User: What surface does this antibody Fv cover on its target, a KTSC domain-containing protein from an unclassified Cetobacterium?

Target, possibly one domain of the protein: MIKLNFRKIDKSPVENIYYYKEDETLLVELKSSLIYMCHDVPFDNIMDILKVIESGEDPISTIKKFNPIII

Starting heavy and light chains: VH: QVQLVQSGAEVKKPGASVKVSCKASGYIPDLYGMHWVRQAPGQRLEWMGWILWTHPVEKYSQKFQGRVTITRDTSASTAYMELSSLRSEDTAVYYCAGTNISRRTGSNIFYWGQGTLVTVSS VL: DIQMTQSPSTLSASVGDRVTITCRASQSISNYFAWYQQKPGKAPKLLIYDASKLLSGVPSRFSGSGSGTEFTLTISSLQPDDFATYYCQQSLTPLLTFGQGTKVEIK

Advisor: It covers a face of strands, including Tyr18, Tyr20, Thr25, Glu29 and Ser33 through Met37, along with Asp23 in a loop and the hydrophobic tail ending in Ile70 and Ile71. Numbering is sequential along each chain. All structures and binding effects here come from computation, not experiment. Each mutant is compared with the working design, the best so far.

User: What does heavy Tyr32Phe/Thr105Asn with light Thr93Ser do? Heavy Tyr32 rests on target Met37 and Ile71, light Thr93 on Ser33, and Thr105 has no stable partner.

Advisor: It ranks worse. None of the new residues holds a contact, and the pose shifts. Light Pro94 trades Ile35 for Ile71, while light Tyr32 and Leu92 lose Ile70 and Leu34. Removing a hydroxyl and a methyl may be enough to disturb the fit.

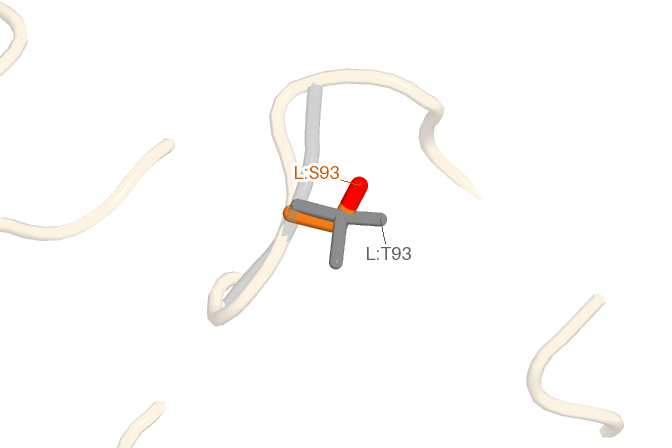
Light Thr93Ser, with the old binder overlaid on the new pose; close-ups show old side chains gray, new ones orange and target residues, when near enough, blue. In every panel, a dashed line is a polar contact in that particular model; only those that persist from model to model count as bonds in the text.

User: And heavy Pro56Ser/Thr105Glu with light Leu92Met? Pro56 grazes target Met1 and Tyr20, Thr105 is free, and Leu92 lies against Leu34.

Advisor: The predicted effect is negative. Ser56 gains a backbone hydrogen bond to Tyr20, but Glu105 finds nothing, Met92 only brushes Leu34, and the light chain loses Ile70 and Ile35. That lost packing probably outweighs the bond.

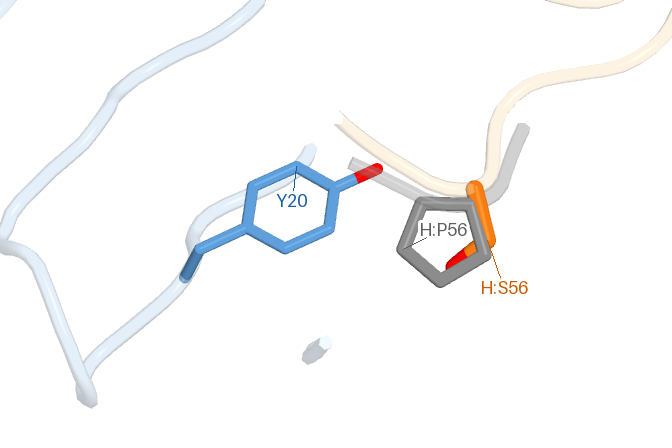
Heavy Pro56Ser beside target Tyr20.

User: Heavy His55 sits against target Tyr20, Thr25 and Met37 and hydrogen-bonds to Asp23; light Tyr32 touches Ile70. What about heavy His55Arg with light Tyr32Phe?

Advisor: Predicted binding is greatly reduced, and no reliable pose emerges. Arginine could pair with Asp23 in principle, but may fit poorly where a flat ring sat. The light substitution could also contribute.

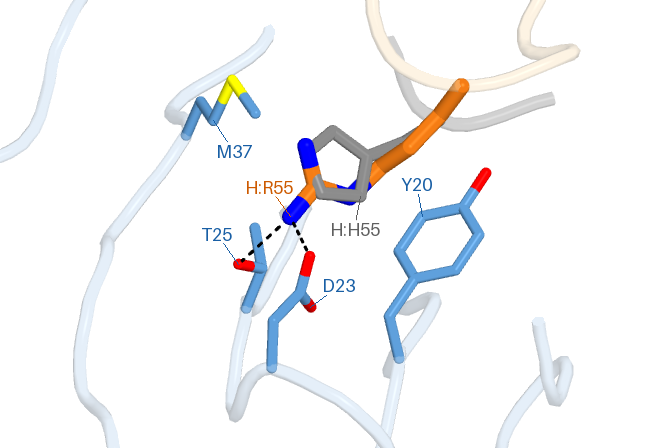
Heavy His55Arg with target Tyr20, Asp23, Thr25 and Met37.

User: Light Thr93 and Pro94 contact target Ser33 and Ile35. How does Thr93Gly/Pro94Gly fare?

Advisor: Far worse, with the binder's placement uncertain. Adjacent glycines remove the side chains and probably make the loop too flexible to hold its shape against the strand.

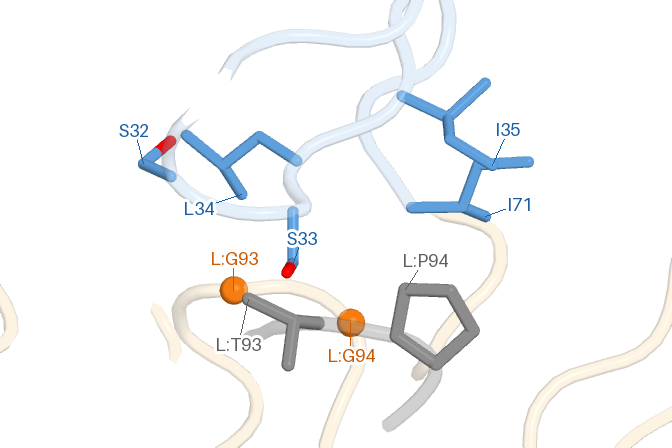
Light Thr93Gly/Pro94Gly near target Ser33, Leu34 and Ile35.

User: What about heavy Val57Lys with light Leu92Ile? The old residues meet target Tyr18 and Leu34, respectively.

Advisor: This is predicted to be harmful, and the pose is too uncertain to read. Isoleucine is a conservative change, so the likelier cause is lysine's charge on a largely hydrophobic patch.

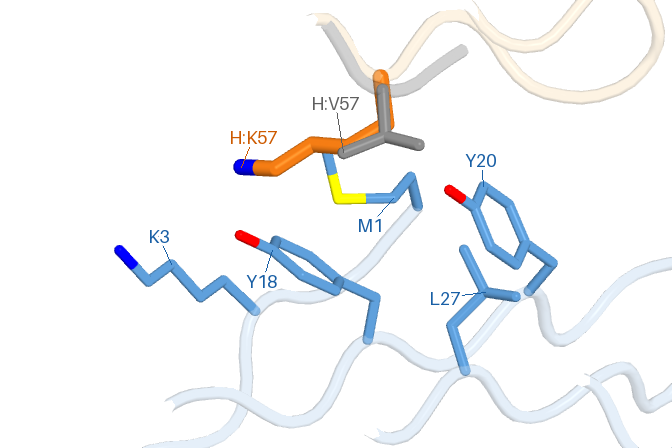
Heavy Val57Lys, overlaid on the earlier pose, near target Tyr18, Tyr20 and Leu27.

User: And heavy Val57Phe/Thr105Ser? Again Val57 touches target Tyr18, while Thr105 has no lasting contact.

Advisor: It ranks better and becomes the working design. Phe57 reaches across Tyr18, Leu27 and Ile35, and heavy Leu52 gains Met37, though light Leu95 loosens from Ser33. Since Ser105 stays free, the gain plausibly comes from the ring covering hydrophobic surface that valine cannot reach.

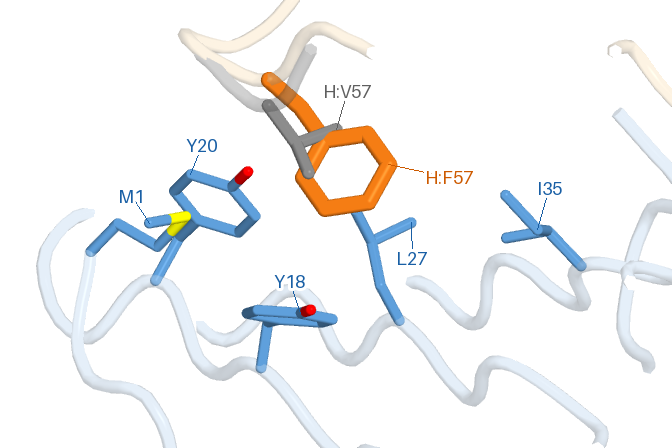
Heavy Val57Phe with target Tyr18, Leu27 and Ile35.

User: Heavy Ser107 skims target Ile71, and light Leu92 rests on Leu34. What comes of heavy Ser107Lys with light Leu92Lys?

Advisor: Predicted binding is essentially unchanged, so neither is kept. Lys107 lies along Ile70 and Ile71 and hydrogen-bonds to the Ile71 backbone. Heavy Ile101 gains Ile69 and light Leu95 regains Ser33, but Lys92 only grazes Leu34 and Ile70. Gains and losses may cancel.

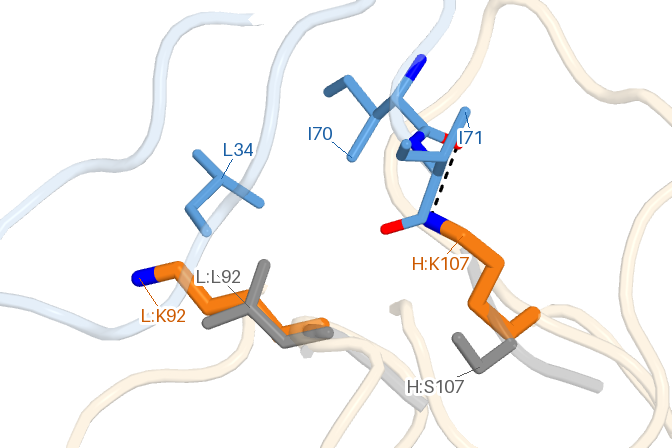
Heavy Ser107Lys and light Leu92Lys with target Leu34, Ile70 and Ile71.

User: What about heavy Tyr32Trp/Pro56Glu/Gly106Tyr? Tyr32 now touches target Ile71, Pro56 contacts Tyr20 with its ring and a backbone hydrogen bond, and Gly106 brushes Ile70.

Advisor: The mutant is expected to reduce affinity. Trp32 covers Met37 and Ile71, and Tyr106 spans Ile69 through Ile71, while Glu56 keeps the bond but loses the packing. The added contacts do not explain the result; replacing proline and glycine may compromise the loops' shapes.

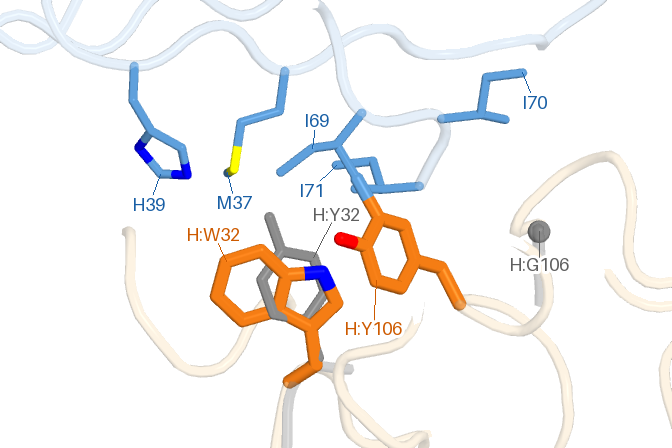
Heavy Tyr32Trp/Gly106Tyr with target Met37, His39, Ile69, Ile70 and Ile71.

User: Heavy Leu52 lies on target Met37 and Ile71, Phe57 on Tyr18, Leu27 and Ile35, and light Leu95 just reaches Ser33. How about heavy Leu52Pro/Phe57Ser with light Leu95Gly?

Advisor: The predicted effect is strongly negative, with no dependable pose. The substitutions strip away hydrophobic bulk, and proline may distort the heavy loop, though their shares cannot be separated.

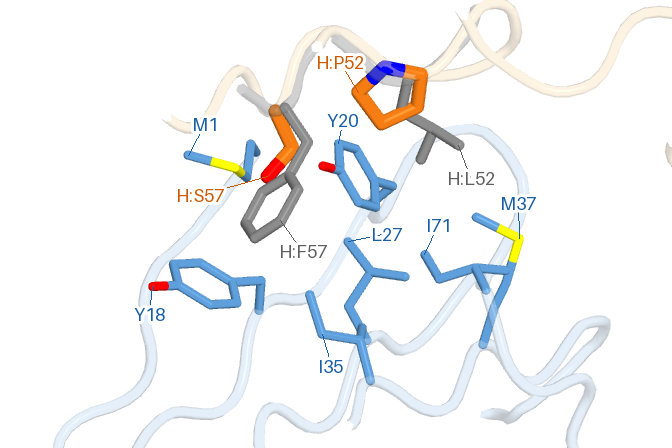
Heavy Leu52Pro/Phe57Ser, overlaid on the earlier pose, near target Tyr18, Leu27, Ile35, Met37 and Ile71.

User: And heavy Phe57Leu with light Leu92Arg/Leu95Ser? Phe57 covers the target's Tyr18 patch, Leu92 meets Leu34, and Leu95 grazes Ser33.

Advisor: It ranks worse. Leu57 keeps only Tyr18, Arg92 hardly reaches Leu34, and Ser95 detaches. The light chain also loses Ile70 and Ile35. Leucine, like valine, seems too small to span the patch.

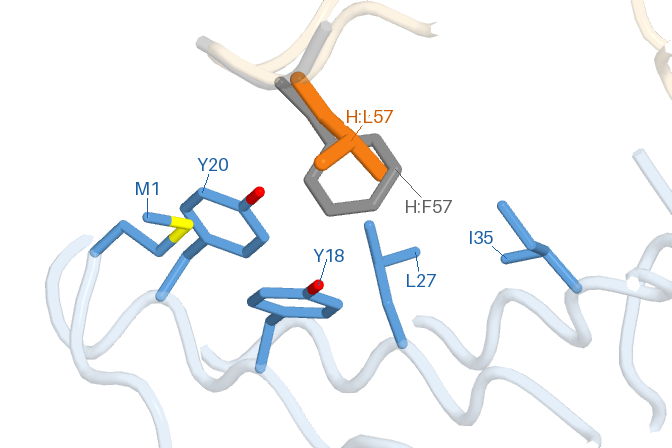
Heavy Phe57Leu with target Tyr18, Leu27 and Ile35.

User: Heavy Arg104 leans on target Ile69, and Ser107 skims Ile71. What does Arg104Val/Ser107Asp do?

Advisor: Predicted binding falls sharply. Neither new residue holds the target, although light Leu95 regains Ser33. Ile71 ends the modelled chain, so its terminal carboxylate may repel the aspartate, especially with a nearby positive charge gone.

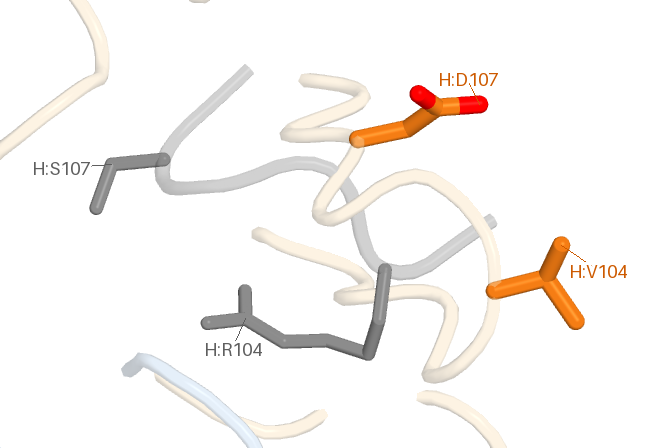
Heavy Arg104Val/Ser107Asp, with the old binder overlaid on the new pose and no target residue close enough to draw.

User: How about heavy Thr54Trp/His55Tyr/Arg104Gly? Thr54 brushes target Met37, His55 lies on Tyr20 and hydrogen-bonds to Asp23 and Thr25, and Arg104 touches Ile69.

Advisor: The combination is predicted to be harmless, but is not adopted. Tyr55 preserves the hydrogen bonds and extends to Met1 and Met37, suggesting that a polar ring suits this spot. Trp54 and Gly104 make no lasting contact. Heavy Phe57 gains Met1 and Lys59 bonds to Tyr18, while Leu52 loses Met37 and Pro56 its bond to Tyr20.

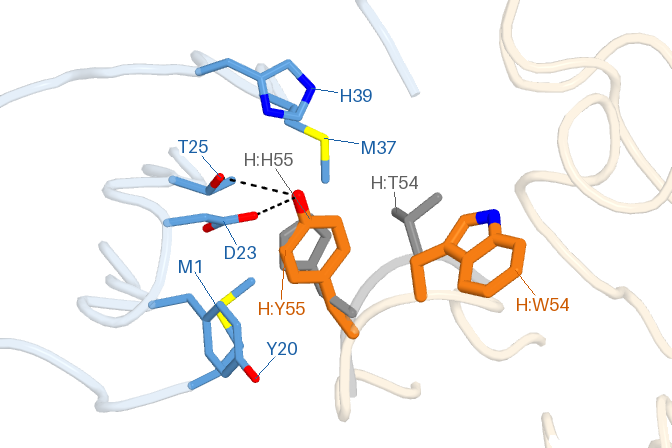
Heavy Thr54Trp/His55Tyr with target Met1, Tyr20, Asp23, Thr25 and Met37.

User: And heavy Thr54Pro with light Leu92Phe? Thr54 grazes target Met37, and Leu92 sits against Leu34.

Advisor: The predicted effect is negative. Pro54 loses touch, and Phe92 only skims Leu34 and Ile70. Hydrophobicity alone seems insufficient at light 92, although proline could also be straining the heavy loop.

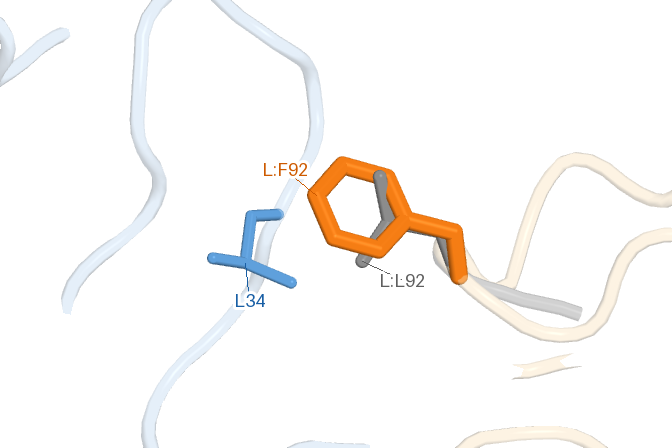
Light Leu92Phe beside target Leu34.

User: What about heavy Pro56Asp/Phe57Glu/Asn108Gln? Pro56 holds target Tyr20, Phe57 covers Tyr18, Leu27 and Ile35, and Asn108 is unengaged.

Advisor: It ranks far worse and yields no trustworthy pose. Carboxylates probably suit this hydrophobic surface badly, particularly with target Asp23 and Glu29 in the vicinity.

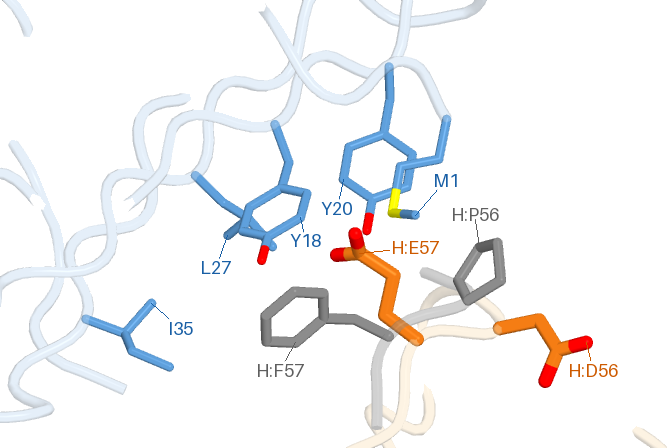
Heavy Pro56Asp/Phe57Glu, overlaid on the earlier pose, near target Tyr18, Tyr20, Leu27 and Ile35.

User: Heavy Leu52 contacts target Met37 and Ile71, Arg104 contacts Ile69, and light Leu92 contacts Leu34. What follows from heavy Leu52Ala/Arg104Trp with light Leu92Thr?

Advisor: It is expected to reduce affinity greatly. Ala52 and Thr92 scarcely reach Ile71 and Leu34, and Trp104 finds no partner. Heavy His55 gains Met37, Ile101 gains Ile69 and Ser102 forms a backbone bond with Ile70, but these apparently cannot offset the lost leucine packing.

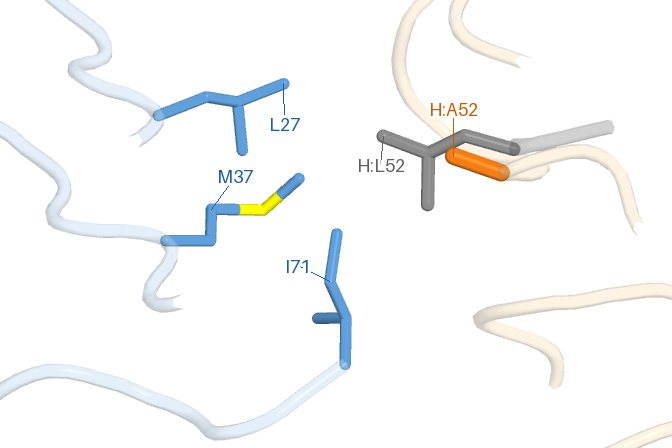
Heavy Leu52Ala with target Leu27, Met37 and Ile71.

User: And heavy His55Met/Ser107Trp? His55 lies on target Tyr20 and bonds to Asp23 and Thr25, while Ser107 skims Ile71.

Advisor: Predicted binding is much reduced, and the pose is unresolved. Methionine cannot reproduce histidine's hydrogen bonds, and tryptophan may crowd the target's tail; either could be responsible.

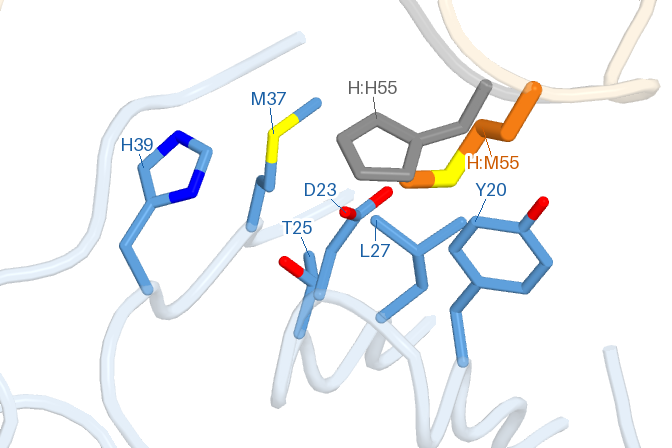
Heavy His55Met with target Tyr20, Asp23 and Thr25.

User: What about heavy Ile101Val/Asn108Lys with light Leu92Ile? Neither heavy residue has a stable contact, and Leu92 rests on target Leu34.

Advisor: This is predicted to be helpful and becomes the working design. Val101 meets Ile69, Lys108 lies along Ile70 and Ile71 and hydrogen-bonds to their backbone, and Ile92 keeps Leu34. Heavy Tyr32 trades Ile71 for a hydrogen bond to His39, and light Thr93 gains Leu34. Lysine's long hydrocarbon stem and charged tip plausibly suit the tail, but no substitution is isolated.

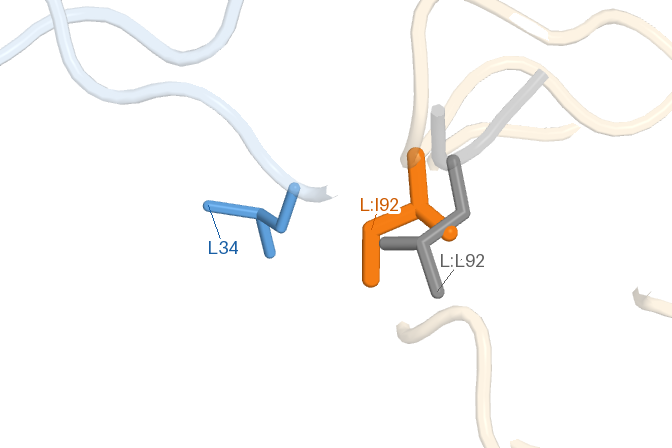
Light Leu92Ile beside target Leu34.

User: Heavy Arg103 now touches target His39, and light Ile92 touches Leu34. How does heavy Arg103Phe with light Ile92Ser fare?

Advisor: It ranks worse. Phe103 moves to Ile69, and Ser92 only brushes Leu34 and Ile70. Light Pro94 gains Ile71, but heavy Tyr32 and Lys108 lose their bonds to His39 and Ile70. Arg103 may help organize those bonds, and serine is probably too small to cover Leu34.

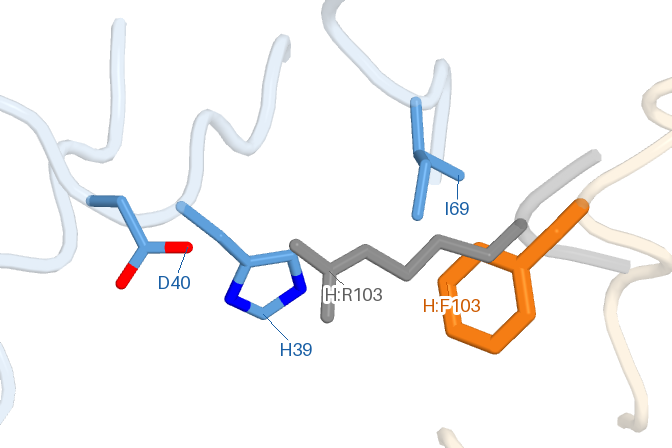
Heavy Arg103Phe with target His39, Asp40 and Ile69.

User: Which design is best overall?

Advisor: The one carrying heavy Val57Phe/Ile101Val/Thr105Ser/Asn108Lys and light Leu92Ile. It ranks far better than the start, with a confidently predicted interface.

Final chains: VH: QVQLVQSGAEVKKPGASVKVSCKASGYIPDLYGMHWVRQAPGQRLEWMGWILWTHPFEKYSQKFQGRVTITRDTSASTAYMELSSLRSEDTAVYYCAGTNVSRRSGSKIFYWGQGTLVTVSS VL: DIQMTQSPSTLSASVGDRVTITCRASQSISNYFAWYQQKPGKAPKLLIYDASKLLSGVPSRFSGSGSGTEFTLTISSLQPDDFATYYCQQSITPLLTFGQGTKVEIK

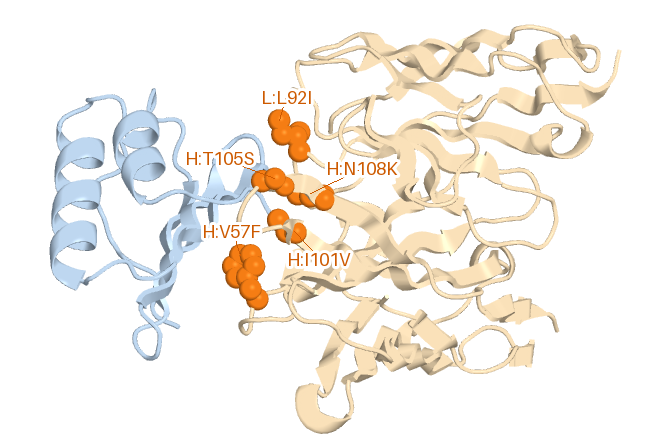
The final complex, target pale blue and binder pale orange, with side chains that differ from the start as orange spheres.

User: What does this target want from a binder?

Advisor: The predictions favor hydrophobic coverage of the strands: phenylalanine at heavy 57 over Tyr18, Leu27 and Ile35, with heavy Trp50 on Ile35 and Ile71 and Leu52 on Met37 and Ile71. On the light chain, they favor leucine or isoleucine at 92 against Leu34, with Thr93 and Pro94 retained.

Polar contacts surround this core. Heavy 55 suits a hydrogen-bonding ring, histidine or perhaps tyrosine, facing Asp23 and Thr25. Heavy Pro56 meets Tyr20, Lys59 forms a salt bridge with Glu29, Tyr32 bonds to His39, and Lys108 holds the tail's backbone.

The predictions disfavor small or charged residues at heavy 57, alanine or proline at heavy 52, glycines in the light loop at 93 and 94, and acid near the target's tail. Since the substitutions come in groups, these preferences remain inferences.